A lone tyrosine stands among the alanines and acidic side chains of a largely helical patch on our target, a DNA-binding Lrp family transcriptional regulator from Rhizobiaceae (possibly just one domain of it). The binder is a nanobody, numbered sequentially along its chain. All structures here are modelled, and all binding effects are predicted from them rather than measured.

Target: MKPIFVQLQCAPGKTYEVADALYATELISELYSTSGDYDLLLKIYVDSEEDIGKFINDHVASIPGIVRSLTTLTFRAF

Starting nanobody: EVQLVESGGGLVQAGGSLRLSCVASGITLSNRGMAWYRQPPGNERDWVATIRRRGTRYADSVKGRFTVSRDNAKNTLYLQMNSLEPEDTATYYCWDPSNSIWGQGTLVTVSS

The two are predicted to dock like this:
């Protein structure tokens, strides 16, 4: 399994509740608050047979309070 | 098939109490992360509370008045709402983040 990374921009005042919802999925390997245009950075492992777009839409992007997201796929760990 | 069914909503006077139930089927609620949200008339769905294995968190607007609990034997999630105020008027939803499943909601109306 290879990790993917997702950056989330949350609506004002919603970052903690989005983080709680992400943890409640039990799918998140690592979750950090970040500076800049995004509020959260999460690392998840997705089964290689999964439709990554559907997985993110169903379990991450659907969480109330998210304004936008940026998904970064990975190819190789060094 | 996973289903969540809320009940217990209704009309209650300010200062009163209600307990909402969310009965789950197709999943076991024990140790599962679950949440309560509410949607006031004409507004967005707002977070109320999240229960996880490590503990429960509440929105500031309900902290001290609302309590989430679960009954594993009945596979039911509860929201005990005390000291209700008119601004608590909303349709209340339970949510299973792991499966991305929402209940159909139960309406709570708080009159002054």

The starting design is our current lead. It has no reliably modelled position on the target, so its residues have no known contacts.

## Round 1: Four swaps in CDR3

Q: Is W95F/P97I/S98H/N99H, which rewrites much of the binder's third loop, favourable or unfavourable for binding?

A: Unfavourable, by prediction. The swaps shrink one aromatic, remove a rigid proline and add two histidines, but no clear binding mode emerges.

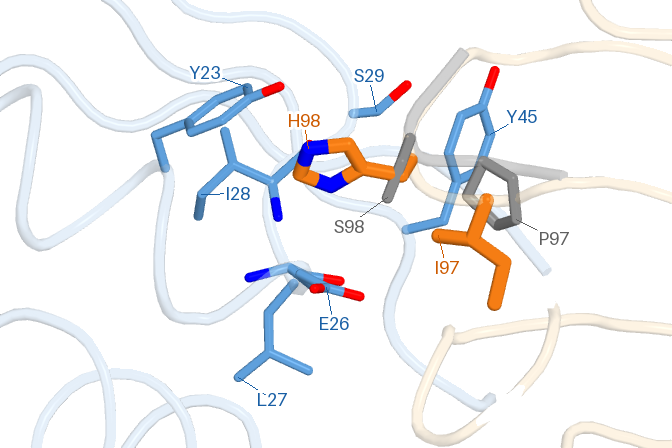
S98H and P97I near target Tyr23, Glu26 and Leu27, old binder overlaid on the new pose, with old side chains gray, new ones orange and target residues blue. These views use one predicted model apiece and draw its polar contacts as dashes; the text follows the consensus of the predictions, so the two can differ.

## Round 2: Glycines and a leucine

Q: How does R57G/P97G/S98G/S100L, spanning CDR2 and CDR3, alter recognition of the target?

A: Predicted recognition worsens, and placement stays uncertain. Glycines loosen a backbone, which may make the loops costlier to order.

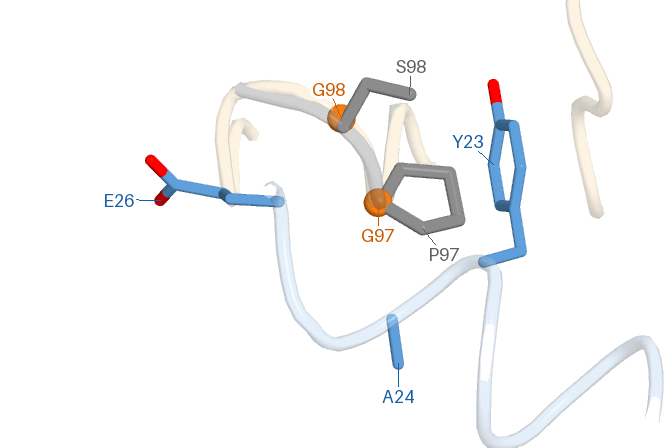
P97G and S98G near target Tyr23, Ala24 and Glu26, old binder overlaid on the new pose.

## Round 3: Acids in CDR3

Q: What consequence does W95E/S100D, which adds two negative charges, have for binding?

A: Binding is expected to weaken, with no dependable pose. Acids may be a poor match for a patch already rich in them.

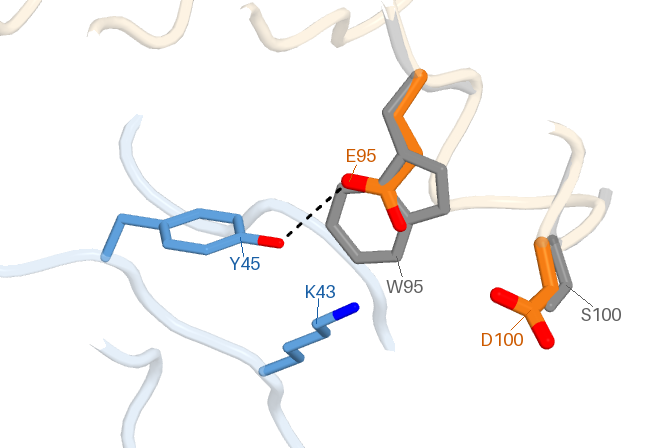
W95E and S100D near target Lys43 and Tyr45, old binder overlaid on the new pose.

## Round 4: Position 57

Q: True or false: R57K, in CDR2, strengthens binding.

A: False; predicted binding gets weaker. Lysine keeps the charge but lacks arginine's flat, hydrogen-bonding tip, though no reliable contacts show whether that matters.

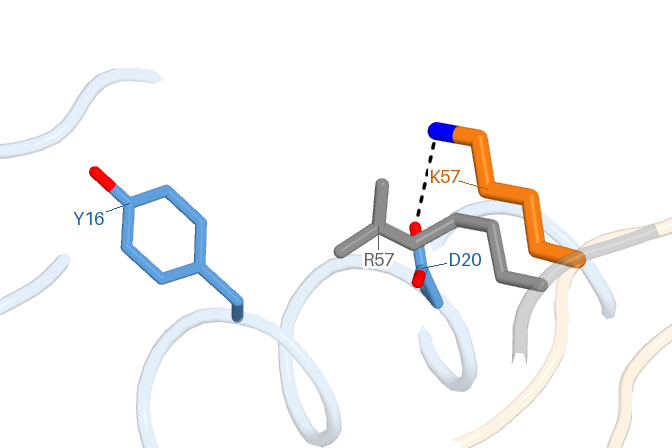
R57K near target Tyr16 and Asp20.

## Round 5: Two conservative swaps

Q: Does R52K/S100T, keeping a charge in CDR2 and a hydroxyl in CDR3, give tighter, looser or the same binding?

A: Looser, as modelled. The binder remains unplaced, leaving the reason open.

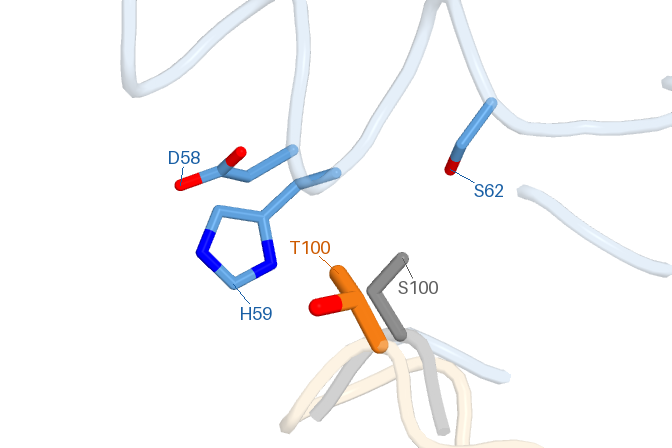
S100T near target Asp58, His59 and Ser62.

## Round 6: Positions 95 and 100

Q: How would W95I/S100H, removing one CDR3 ring and adding another, change engagement with the target?

A: It weakens predicted engagement. With the pose unresolved, neither swap can be singled out.

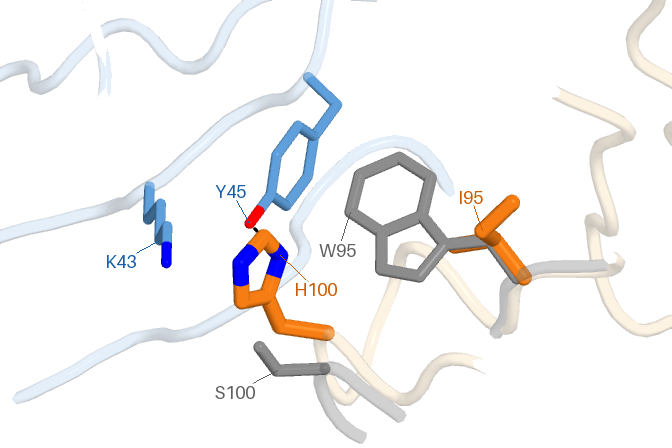
S100H and W95I near target Lys43 and Tyr45, old binder overlaid on the new pose.

## Round 7: All three loops

Q: Is R32K/R52F/S98T/S100L, which reaches into every CDR, favourable or unfavourable?

A: The prediction is unfavourable. Phenylalanine and leucine add nonpolar surface, but no convincing interface forms around them.

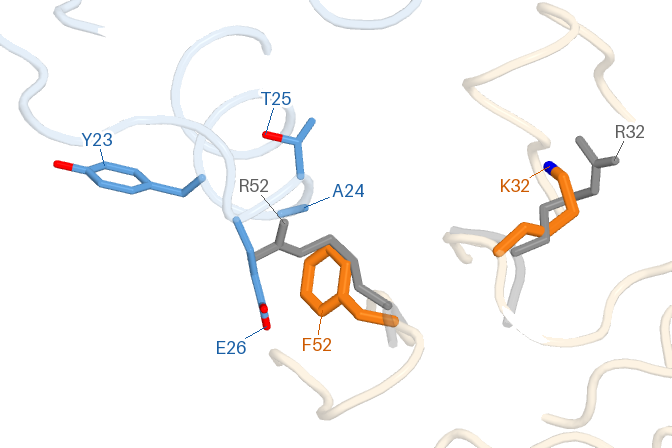
R52F and R32K near target Tyr23, Ala24, Thr25 and Glu26, old binder overlaid on the new pose.

## Round 8: Aliphatic side chains

Q: How does N31L/R52I, replacing polar residues in CDR1 and CDR2, alter recognition?

A: Computed recognition worsens. Both positions lose their side-chain hydrogen-bonding groups, and the binder still does not settle.

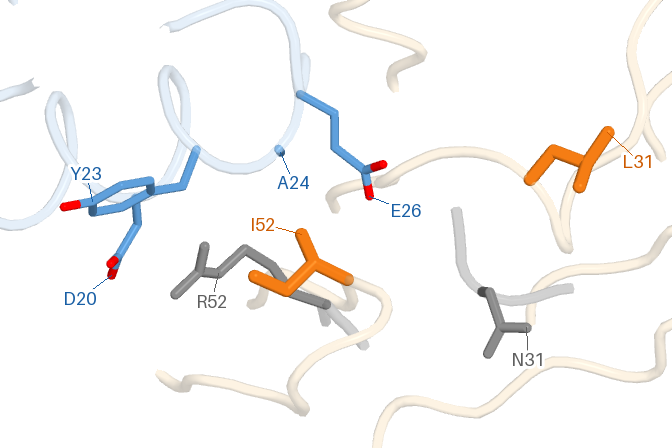
R52I and N31L near target Asp20, Tyr23, Ala24 and Glu26.

## Round 9: Position 52

Q: What does R52V, trading a long cation for a short branched side chain, do to binding?

A: Predicted binding becomes weaker. Lost charge or lost reach could be responsible, but the pose is too uncertain to say.

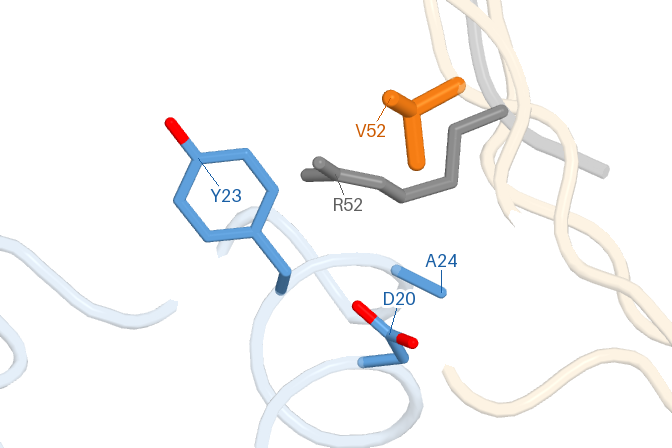
R52V near target Asp20, Tyr23 and Ala24.

## Round 10: Positions 95 and 98

Q: True or false: W95G/S98E, in CDR3, strengthens binding.

A: False; modelled binding weakens, without a trustworthy pose. As in round 3, the tryptophan leaves and an acid arrives, so the two effects stay tangled.

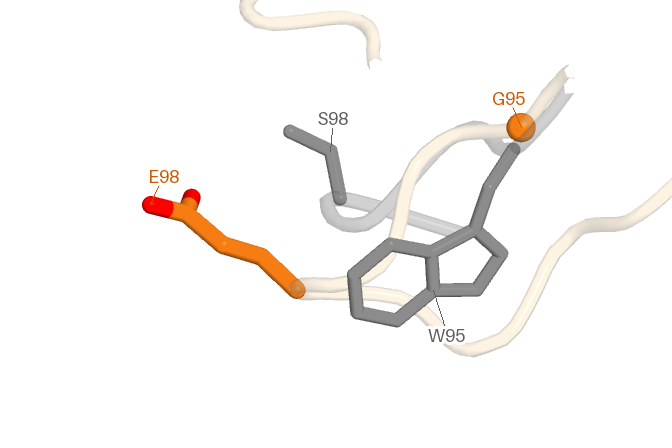
S98E and W95G, old binder overlaid on the new pose, with no target residue close enough to draw.

## Round 11: Two aromatic rings

Q: What is the verdict on R52Y/P97F, in CDR2 and CDR3: tighter, looser or the same?

A: Looser, by prediction. The rings find no definite seat, and the starting design remains the current lead.

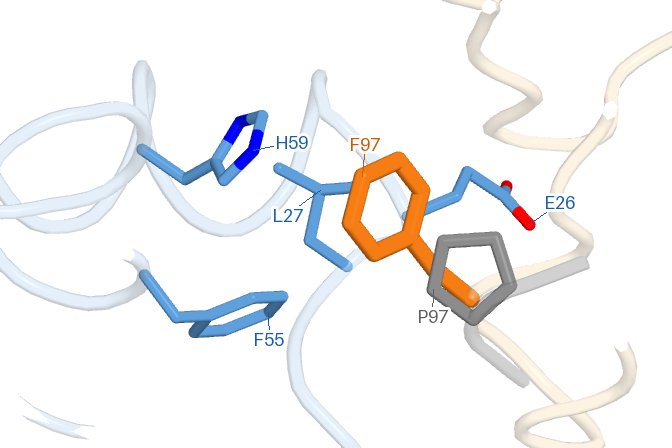
P97F near target Glu26, Leu27, Phe55 and His59, old binder overlaid on the new pose.

## Round 12: Position 100

Q: Binder Ser100, in CDR3, has no established partner. How would S100N change engagement?

A: It strengthens predicted engagement and becomes the current lead, now with a well-defined pose. Asn100 rests against target Asp58 and hydrogen-bonds to both its backbone and Ser62.

The amide reaches farther than a hydroxyl and can donate and accept hydrogen bonds, plausibly pinning CDR3 to this helix. Leucine, aspartate, threonine and histidine here gave no such pose, though each came with other swaps.

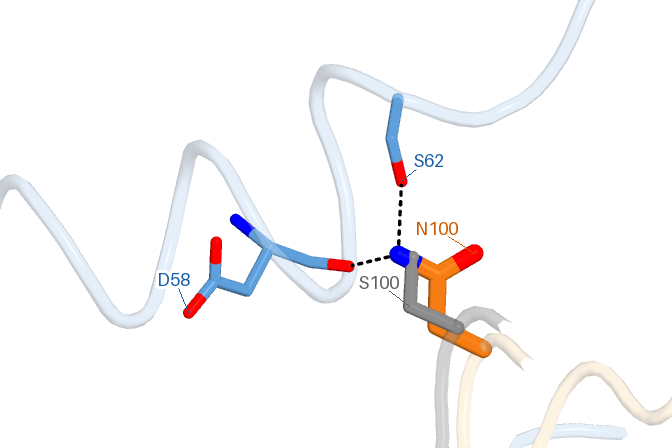
S100N beside target Asp58 and Ser62.

## Round 13: Position 50 and CDR3

Q: Binder Thr50, in CDR2, leans on target Asp20. In CDR3, Trp95 covers target Ala21, Ile63 and Pro64, Pro97 meets Ala24 and Thr25, and Ser98 touches Thr25. Is T50N/W95I/P97N/S98H favourable or unfavourable?

A: Strongly unfavourable, by prediction, and the defined pose is lost. Isoleucine probably cannot cover the nonpolar surface that tryptophan spans, and asparagine lacks proline's rigidity, but any of the four swaps could contribute. The current lead stands.

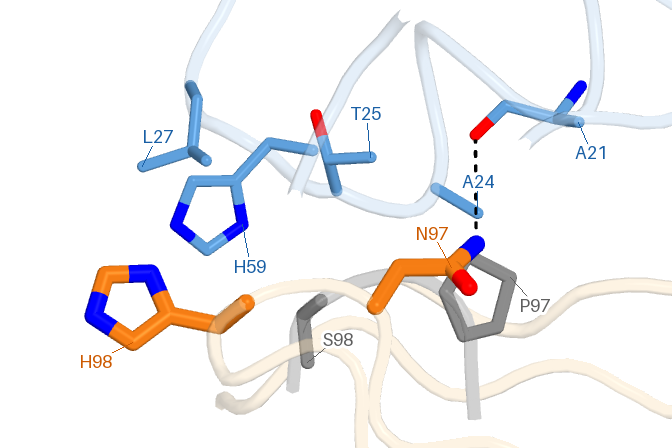
P97N and S98H near target Ala21, Ala24, Thr25, Leu27 and His59.

## Round 14: Positions 33 and 98

Q: Binder Gly33, in CDR1, only grazes target Ala24, while Ser98 lies against Thr25. How does G33N/S98R alter recognition?

A: Predicted recognition improves, and both swaps join the current lead. Asn33 nestles against target Ala24 and hydrogen-bonds to its backbone. Arg98 merely brushes the target's Ala24 to Leu27 stretch and His59. Elsewhere, binder Thr50 gains a hydrogen bond to Asp20, while Arg52 loses its packing with Ala24 and Trp95 with Pro64.

Alanine's small side chain likely leaves the backbone accessible to an amide, and arginine may suit the acidic surroundings. The credit cannot be divided.

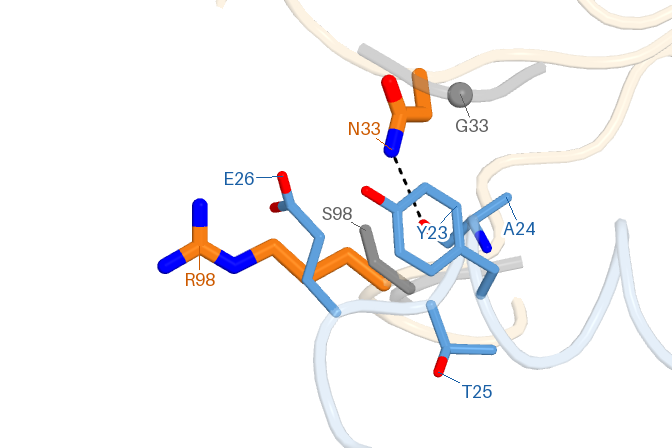
S98R and G33N beside target Tyr23, Ala24, Thr25 and Glu26.

## Round 15: Three in CDR2, one in CDR3

Q: Binder Arg52 forms a salt bridge with target Asp20, Arg53 and Arg54 have no lasting partners, and Asn99 skims His59. What consequence does R52F/R53K/R54K/N99R have for binding?

A: Binding is predicted to become stronger, and all four enter the current lead. Phe52 lies against target Tyr23 and Ala24, and Lys53 forms a salt bridge with Glu26. Lys54 remains unpartnered, and Arg99 only skims His59.

Aromatic packing and the new ion pair may outweigh losing both the old salt bridge and Thr50's hydrogen bond to Asp20. R52F also appeared in round 7's losing set, so any benefit probably depends on the surrounding residues.

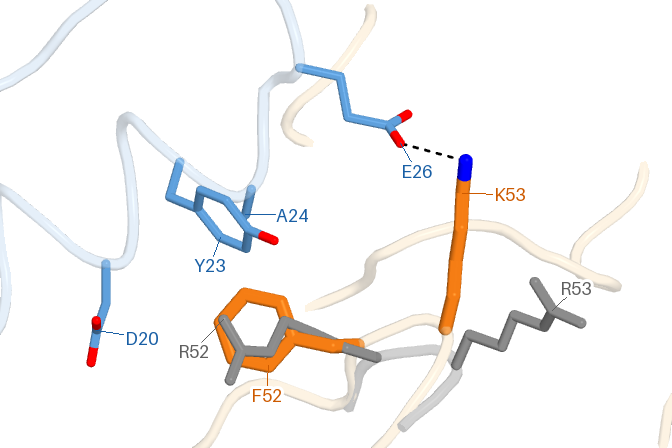
R52F and R53K beside target Asp20, Tyr23, Ala24 and Glu26.

## Round 16: Positions 33 and 100

Q: Binder Asn33 hydrogen-bonds to the backbone of target Ala24, and Asn100 to the Asp58 backbone and Ser62. True or false: N33M/N100W strengthens binding.

A: False; predicted binding gets far weaker, and the binder loses its clear placement. Both replacements are bulkier and largely nonpolar, so they likely forfeit those hydrogen bonds and may crowd the interface. Either or both could be responsible.

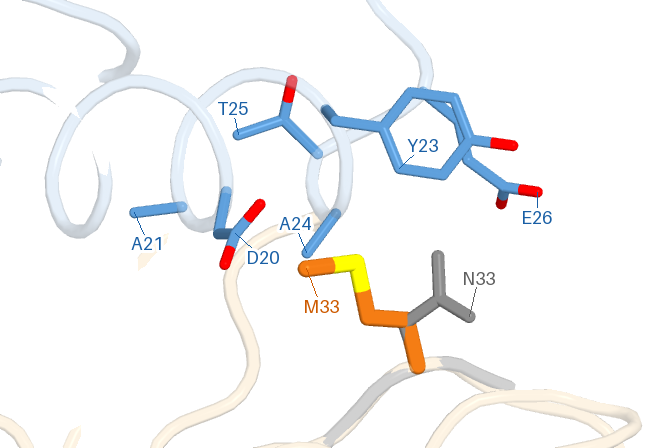
N33M near target Asp20, Ala21 and Tyr23 to Glu26, with the variant overlaid on the earlier design's pose.

## What this target wants

The best design is round 15's, carrying G33N/R52F/R53K/R54K/S98R/N99R/S100N. Its predicted binding is far better than the start's, with a confidently modelled interface.

Final nanobody: EVQLVESGGGLVQAGGSLRLSCVASGITLSNRNMAWYRQPPGNERDWVATIFKKGTRYADSVKGRFTVSRDNAKNTLYLQMNSLEPEDTATYYCWDPRRNIWGQGTLVTVSS

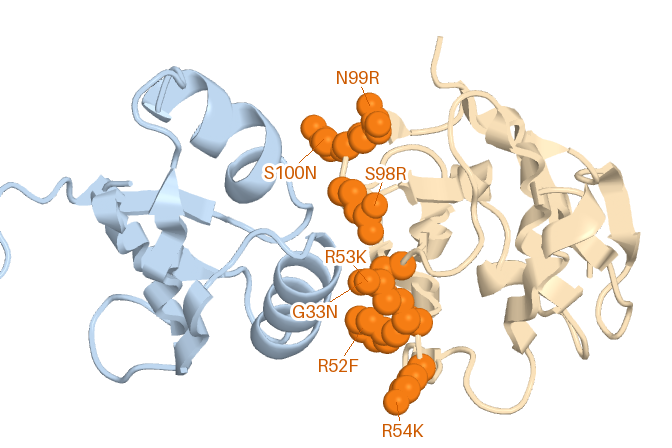
The final complex, with the target pale blue, the binder pale orange and side chains that differ from the start as orange spheres.

The predictions favour small amides that can reach the target's backbone: binder Asn33 at Ala24, and Asn100 at Asp58, with a further bond to Ser62. Only Asn100 shows its benefit as a single swap.

They also favour rings over the nonpolar surface. Binder Trp95 covers target Ala21 and Ile63, Pro97 fits against Ala24 and Thr25, and Phe52 meets Tyr23 and Ala24. The framework contributes too, with Tyr37 and Trp102 against target Pro64, and Trp47 against Glu17.

The target's acids call for long, positive side chains. In the final model, binder Arg57 forms a salt bridge with Asp20, while Lys53 and Arg98 both pair with Glu26. Positions 54 and 99 contribute little visible contact.

The predictions discourage replacing Trp95 or Pro97, adding acids or glycines to CDR3, and putting bulky nonpolar residues at 33 and 100. These warnings come from combined swaps, often without a reliable pose, so they are guides rather than rules for any one position.